Mutational analysis of a nanobody designed against an HPr family protein

An asparagine on a helix, able both to donate and to accept hydrogen bonds, marks the chosen site on the target, an HPr family phosphocarrier protein from a Xanthomonadales bacterium. All structures and effects on binding described here are inferred by computation, not measured.

Target sequence: MPSKRVTIRNEFGLHARPATKLVECANRFDCEVRLSNGRRTVDGKSIMALLTLAAAPGMEVLLETHGNDEQRALEELESLIASGFGDPDP

Starting nanobody: QVQLVESGGGLVQPGGSLRLSCVASGFTVSTYSMNWFRQAPGKEREFVAGVIDLLGSTYYADSVKGRFTVSRDDAKNTVYLQMNSLKPEDTGVYYCKRNSALGFTSLWGQGTQVTVSS

A model of the two together, with the target as the first chain:
């Protein structure tokens, strides 16, 4: 299953707004999406699970995808996170 | 057993409207993100619209934003796609999908054909 380490760059971390954007992106793909901070692994398609991850600015998380769309999903999610979830946020 | 059954497709003229239904059995629709995808001949299946699980917020592909509305009726365990201002490029088979959480494949319906033609 492909994976990449990505850094949360948003000023206030992975709060409700960027977490919603991550879920919207992940839901477009037919695969599992996982985010891990070394202690917890959470479902990237669950808004509540993402918020419990509590990823602060500068925190590195492991992004993993598994399934039919796994490579496309990994690439698009990495790009979304690297861009600061479309910063500035429209 | 769990399943999704789409209905409401058909032939319409450009500018017309259709309402698709997706009836779920064996699970509660409000506890999962539910999505609509479509596939035109010779193209890959593409995302159309979705409703996020417990939040219920909706989101759309740019190509349908402002014309399509996804909604959920918990009493009937059904998801709808209201399609207005239809264009020939909206032609395709429309699929209802329950997004899988961890460990499992997504659940798909059988699809319903939508044809927009003058």
């Amino acid at each position: 299953m492909p994976s990449k380490r990505v850094t949360i760059r948003n000023e206030f971390g992975l709060h409700a707004r960027p977490a919603t954007k991550l879920v919207e992106c992940a839901n477009r793909f037919d695969c599992e999406v996982r985010l891990s901070n070394g202690r917890r692994t959470v479902d990237g398609k669950s808004i509540m699970a993402l918020l419990t991850l509590a990823a602060a600015p500068g925190m590195e998380v492991l992004l993993e995808t598994h399934g039919n769309d796994e490579q496309r999903a990994l690439e698009e999610l990495e790009s979304l996170i690297a861009s600061g979830f479309g910063d500035p946020d429209p | 057993q769990v399943q999704l059954v789409e209905s409401g497709g058909g032939l319409v003229q450009p500018g017309g409207s259709l309402r698709l239904s997706c009836v779920a059995s064996g699970f509660t629709v409000s506890t999962y993100s539910m999505n609509w995808f479509r596939q035109a001949p010779g193209k890959e299946r593409e995302f159309v619209a979705g409703v996020i699980d417990l939040l219920g917020s909706t989101y759309y592909a740019d190509s349908v934003k402002g014309r399509f509305t996804v909604s959920r009726d918990d009493a009937k365990n059904t998801v709808y796609l209201q399609m207005n201002s239809l264009k020939p490029e909206d032609t395709g088979v429309y699929y209802c999908k329950r997004n899988s959480a961890l460990g499992f494949t997504s659940l798909w319906g059988q699809g319903t054909q939508v044809t927009v033609s003058s």

Numbering is sequential along each chain, not by an antibody scheme. Initially that asparagine, target N27, hydrogen-bonds to binder S33, Y59 and N99, one from each complementarity-determining region (CDR). Every step mutates the running best binder, beginning with the starting nanobody.

Step 1. L55V and Y59L alter CDR2, where L55 rests against target I47, and Y59 lies on target E24 and N27, hydrogen-bonding to the latter. The variant is inferior by the score. It cannot be placed reliably, so lost packing by the shorter side chains is only a possible cause.

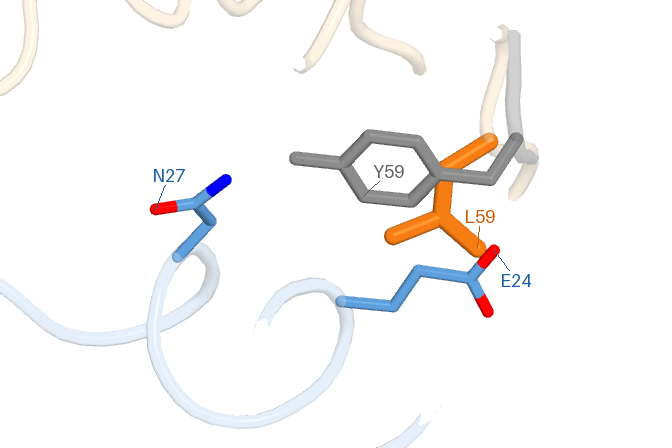
Y59L overlaid on the earlier pose, with the old side chain gray, the new one orange, and target E24 and N27 blue. Each close-up shows one of several predicted models, with close polar atoms joined by dashes; the text goes by what most predictions agree on, which may be fewer bonds.

Step 2. K97N and N99S alter CDR3, where K97 sits near the like-charged target K45 and N99 hydrogen-bonds to target N27. By the score this pair is superior, and both are carried forward. S99 keeps the bond, while N97 makes no stable contact. Binder S100 gains hydrogen bonds to target K45 and the C31 backbone, and binder W108 meets target D30. Relief of charge repulsion is a plausible reason, though neither mutation is isolated.

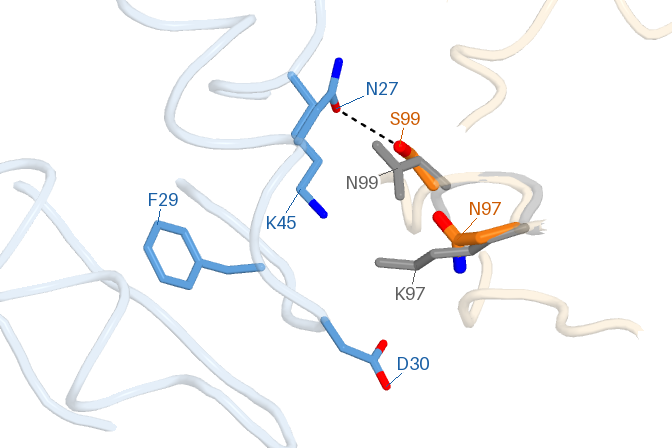
K97N and N99S with target N27, F29, D30 and K45.

Step 3. I52T changes a CDR2 residue lying against target V23 and E24, and A101G a CDR3 residue that grazes target E32 and D43. The result is superior by the score and becomes the running best. T52 contacts target V23 and I47, while G101 remains peripheral. New hydrogen bonds join binder S33 to the target K45 backbone and binder D53 to target S46, although binder F37, S100 and W108 lose contacts. The smaller residues may together let CDR2 settle closer.

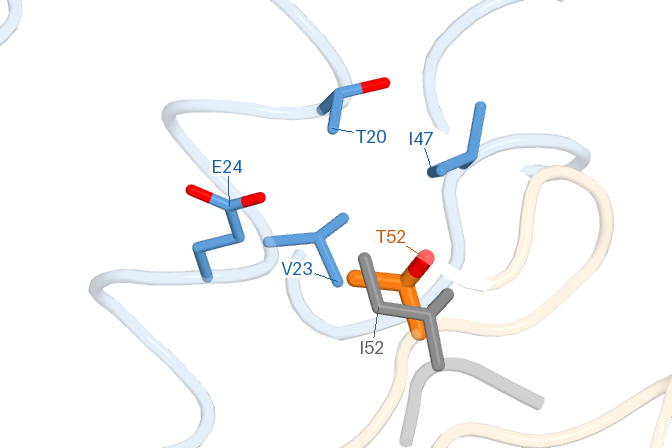
I52T with target T20, V23, E24 and I47.

Step 4. T52S and L54R alter CDR2, where T52 touches target V23 and I47, and L54 touches target I47 and M48. The variant is far inferior by the score and has no dependable pose. Removing a methyl group and adding a charge may both suit this nonpolar patch poorly.

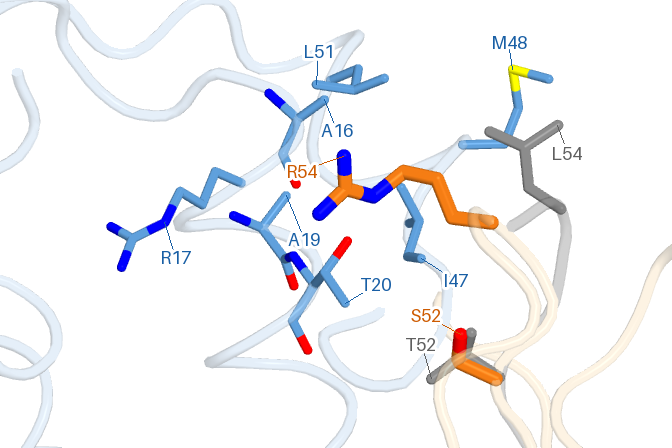
T52S and L54R overlaid on the earlier pose, near target T20, I47, M48 and L51.

Step 5. S33D replaces a CDR1 serine bonded to target N27 and the K45 backbone, and S100N a CDR3 serine that brushes target C31, E32, D43 and K45. By the score the pair is far inferior. No reliable complex emerges, but aspartate, charged and normally unable to donate a hydrogen bond, may substitute poorly for the S33 hydroxyl.

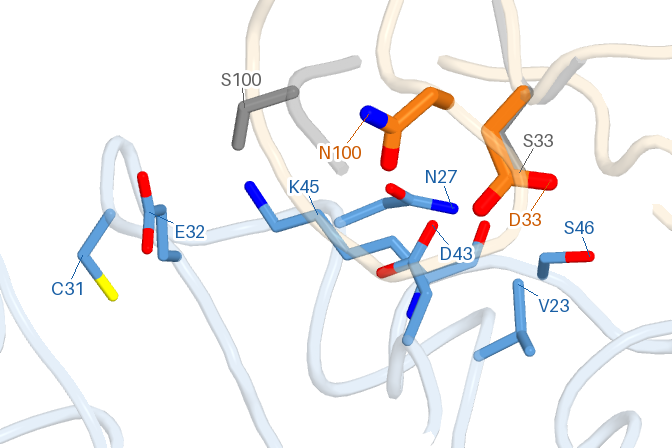
S33D and S100N overlaid on the earlier pose, near target N27, E32, D43 and K45.

Step 6. T52F and D53S change CDR2 neighbors. T52 contacts target V23 and I47, while D53 lies against target S46 and I47, bonding to the S46 side chain and I47 backbone. This combination is inferior by the score. F52 spreads over target T20, V23, E24 and I47, but S53 holds no lasting contact, and binder S33, L55 and S57 lose interactions. Gains at binder F37 and S100 apparently cannot offset a disturbed CDR2.

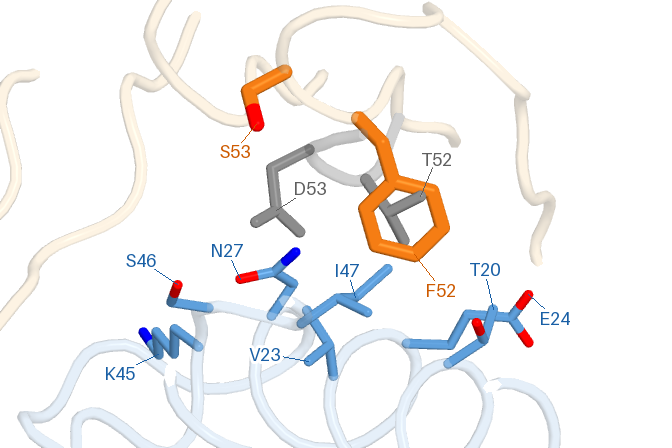
T52F and D53S with target T20, V23, E24, S46 and I47.

Step 7. N35Y enlarges a CDR1 residue in faint contact with target N27, and D53I replaces the aspartate bonded to target S46 and the I47 backbone. The variant proves far inferior by the score. Its placement is uncertain; isoleucine cannot make the aspartate's bonds, and tyrosine may crowd target N27.

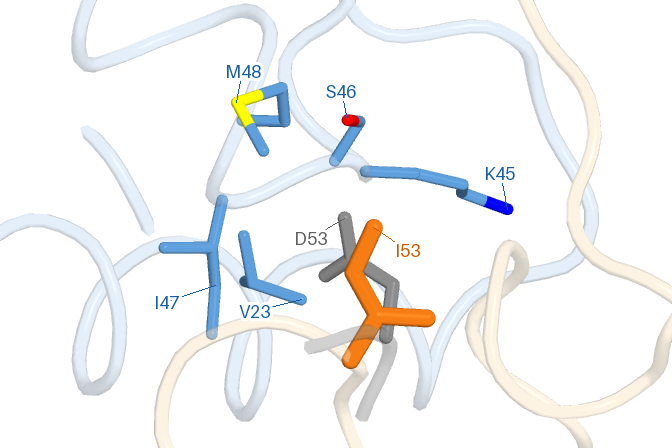
D53I overlaid on the earlier pose, near target S46, I47 and M48.

Step 8. N35D alone turns the amide grazing target N27 into a carboxylate. It is far inferior by the score, and no trustworthy pose results. Since size hardly changes, the new charge or the lost hydrogen-bond donor is the likely cause.

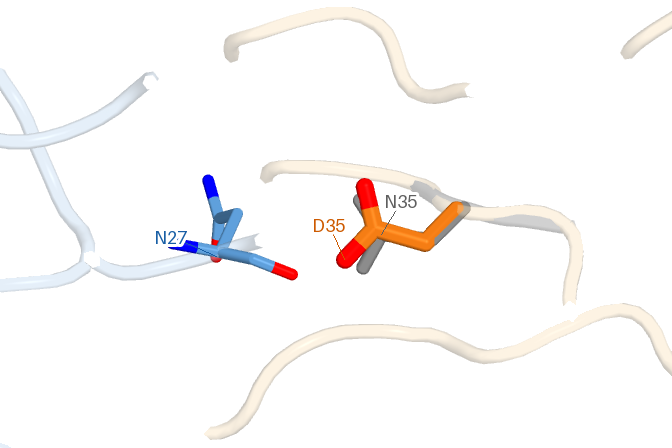
N35D overlaid on the earlier pose, beside target N27.

Step 9. S33L puts a nonpolar side chain where serine bonds to target N27 and the K45 backbone. By the score, leucine is far inferior. It lies against both residues without those bonds. Despite new contacts around CDR3, binder T52 loses its packing and binder D53 its bond to target S46, suggesting that the bulk displaces CDR2.

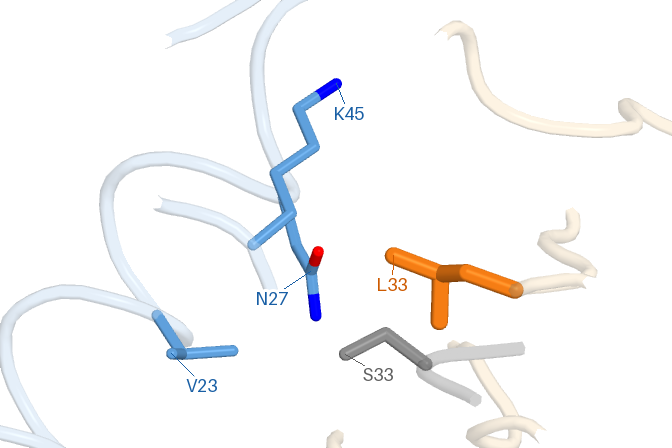
S33L with target V23, N27 and K45.

Step 10. Y59I replaces the CDR2 tyrosine that covers target E24 and N27 and bonds to N27. The mutant is far inferior by the score. I59 touches target E24 and R28 but no longer N27, so a branched side chain seems a poor stand-in for the long, flat ring.

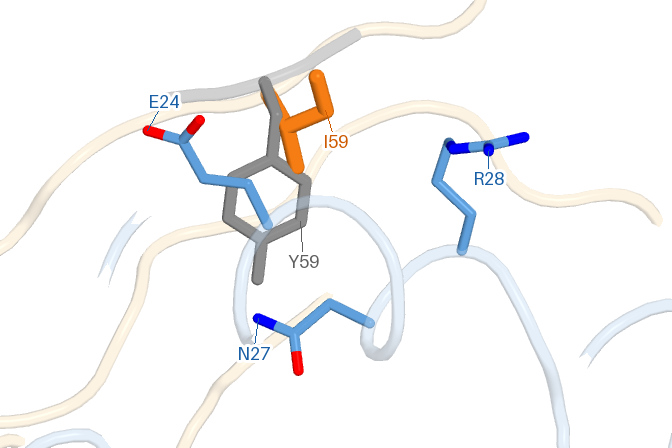
Y59I with target E24, N27 and R28.

Step 11. S99R changes the CDR3 serine that bonds to target N27 and leans on target K45. Arginine is far inferior by the score. It hydrogen-bonds to the target F29 backbone but brings positive charge beside K45, and the repulsion probably dominates.

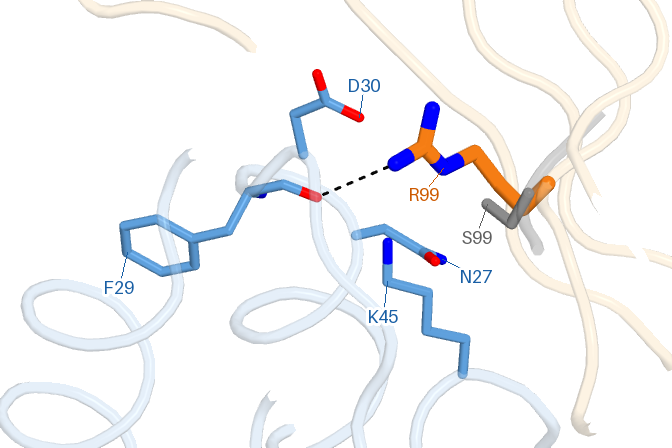
S99R with target N27, F29, D30 and K45.

Step 12. Y59L replaces the tyrosine on target E24 and N27, and G101Q adds a side chain where CDR3 skims target E32 and D43. Together they are far inferior by the score, with no well-defined complex. Loss of the ring would agree with steps 1 and 10, though G101Q may contribute.

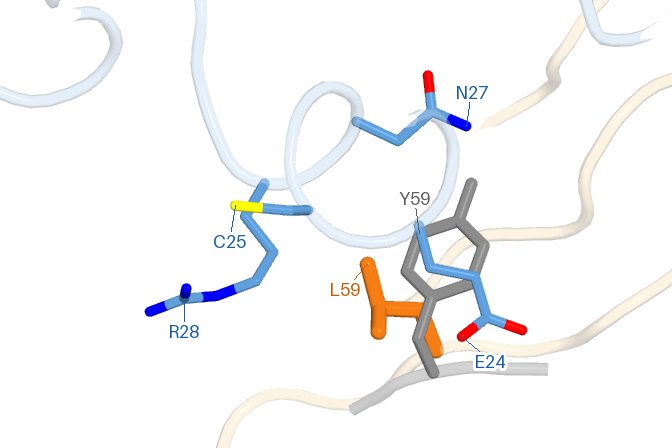
Y59L with target E24, C25, N27 and R28.

Step 13. G103P alters a CDR3 glycine with no persistent target contact. The mutant is superior by the score and becomes the running best. P103 also lacks steady contact, but binder N35 now bonds to and rests on target N27, and binder F104 meets target E32. Binder Y59 and S99 give up their bonds to N27, and binder L102 leaves target R34. Proline may act indirectly, stiffening the loop in a useful shape.

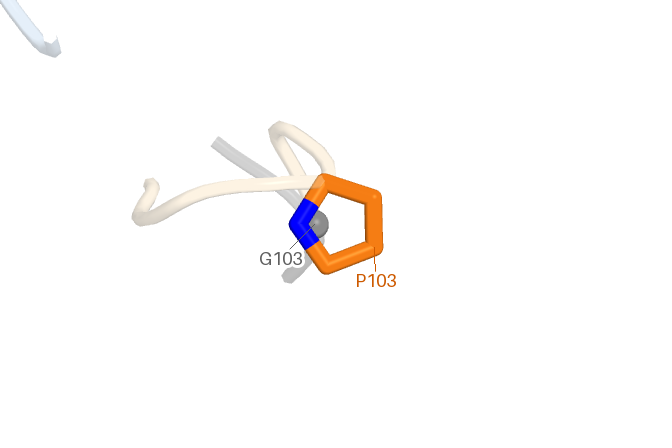
G103P, with no target residue near enough to be drawn.

Step 14. S33Q lengthens the CDR1 residue bonded to target N27 and the K45 backbone. By the score it is far inferior, and the binder cannot be positioned reliably. Taken with aspartate and leucine, glutamine suggests that only a small side chain fits here.

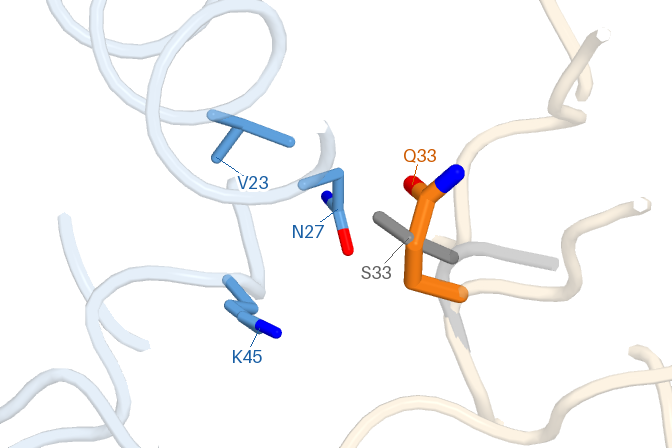
S33Q with target V23, N27 and K45.

Step 15. T52G removes the CDR2 side chain touching target V23 and I47. The variant is far inferior by the score. G52 makes no stable contact, and binder S33, L55 and S57 lose interactions with target N27, I47 and E24, respectively. Packing at position 52 appears to support the surrounding interface.

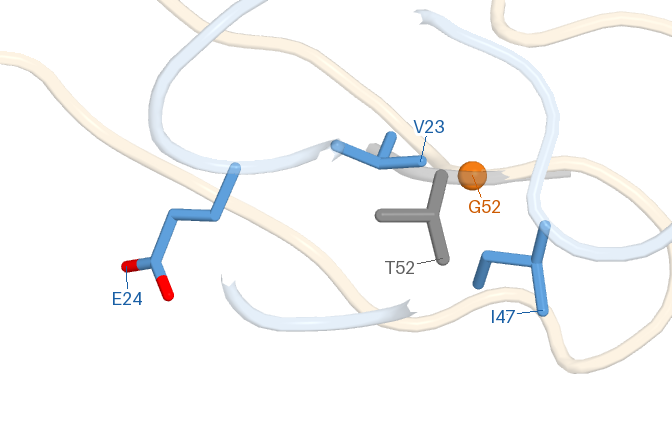
T52G with target V23, E24 and I47.

Step 16. S99H and S100T enlarge two CDR3 serines, the first resting on target K45 and the second grazing target E32, D43 and K45. The pair is inferior by the score. H99 contacts target E32 and K45, while T100 brushes only D43. These contacts do not clearly explain the decline.

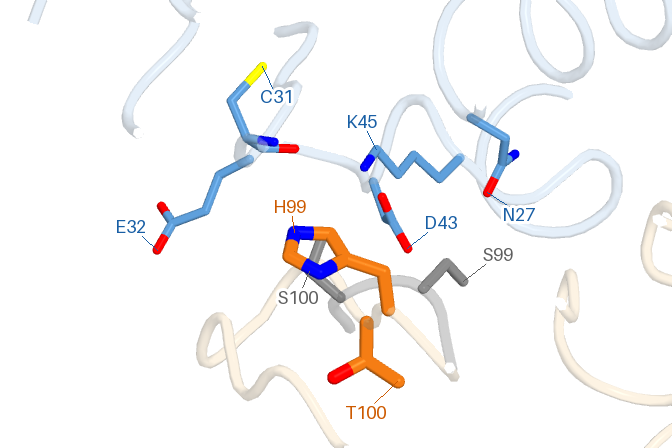
S99H and S100T with target E32, D43 and K45.

Step 17. L54W enlarges the CDR2 leucine on target I47 and M48, and S99N restores asparagine where serine meets target K45. By the score the variant is about equal, and the running best stands. W54 additionally reaches target L51, and N99 keeps the K45 contact. Both may be tolerated, or their effects may cancel.

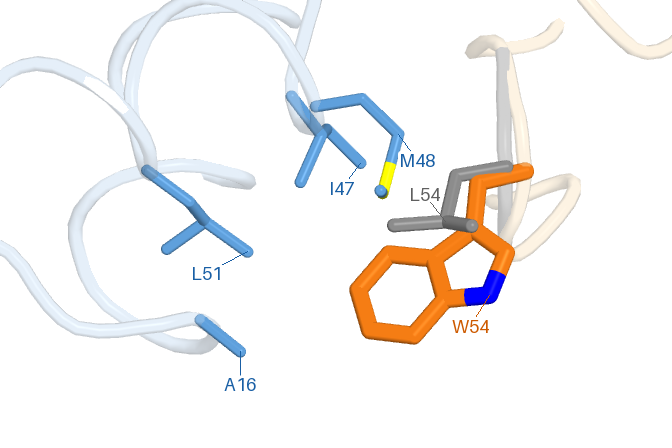
L54W with target A16, I47, M48 and L51.

The overall best is the design from step 13, carrying I52T, K97N, N99S, A101G and G103P. It is far superior to the start by the score, and its interface is predicted with confidence.

Final nanobody: QVQLVESGGGLVQPGGSLRLSCVASGFTVSTYSMNWFRQAPGKEREFVAGVTDLLGSTYYADSVKGRFTVSRDDAKNTVYLQMNSLKPEDTGVYYCNRSSGLPFTSLWGQGTQVTVSS

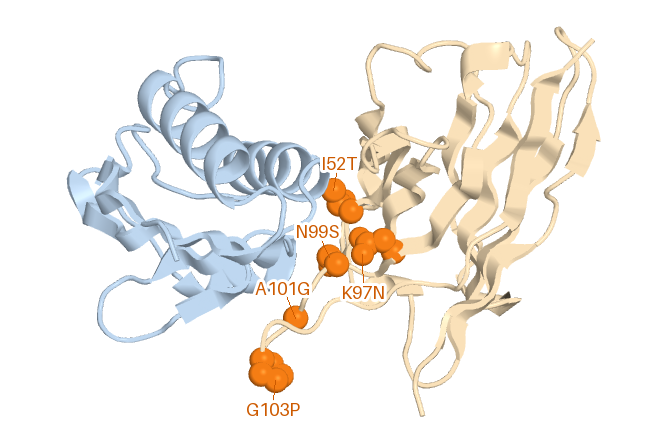
The final complex, with the target pale blue, the binder pale orange and side chains that differ from the start as orange spheres.

The predictions favor a binder that surrounds target N27 with a small serine at position 33, a neutral amide at 35 and a tyrosine ring at 59. For the nonpolar patch of target V23, I47 and M48, they favor a compact threonine at binder position 52 and hydrophobic residues at 54 and 55, with binder D53 bonding to target S46 and the backbone of I47 and M48. In CDR3 they favor uncharged residues at 97 and 99, a modest size at 99, and proline at 103, with F104 lying on target E32, R34 and D43.

Predicted binding suffers from positive charge near target K45 and, on the binder, from larger residues at 33, aspartate at 35, glycine at 52 or loss of the ring at 59. Replacing D53 or placing arginine at 54 also looks unfavorable, although that evidence comes only from paired mutations.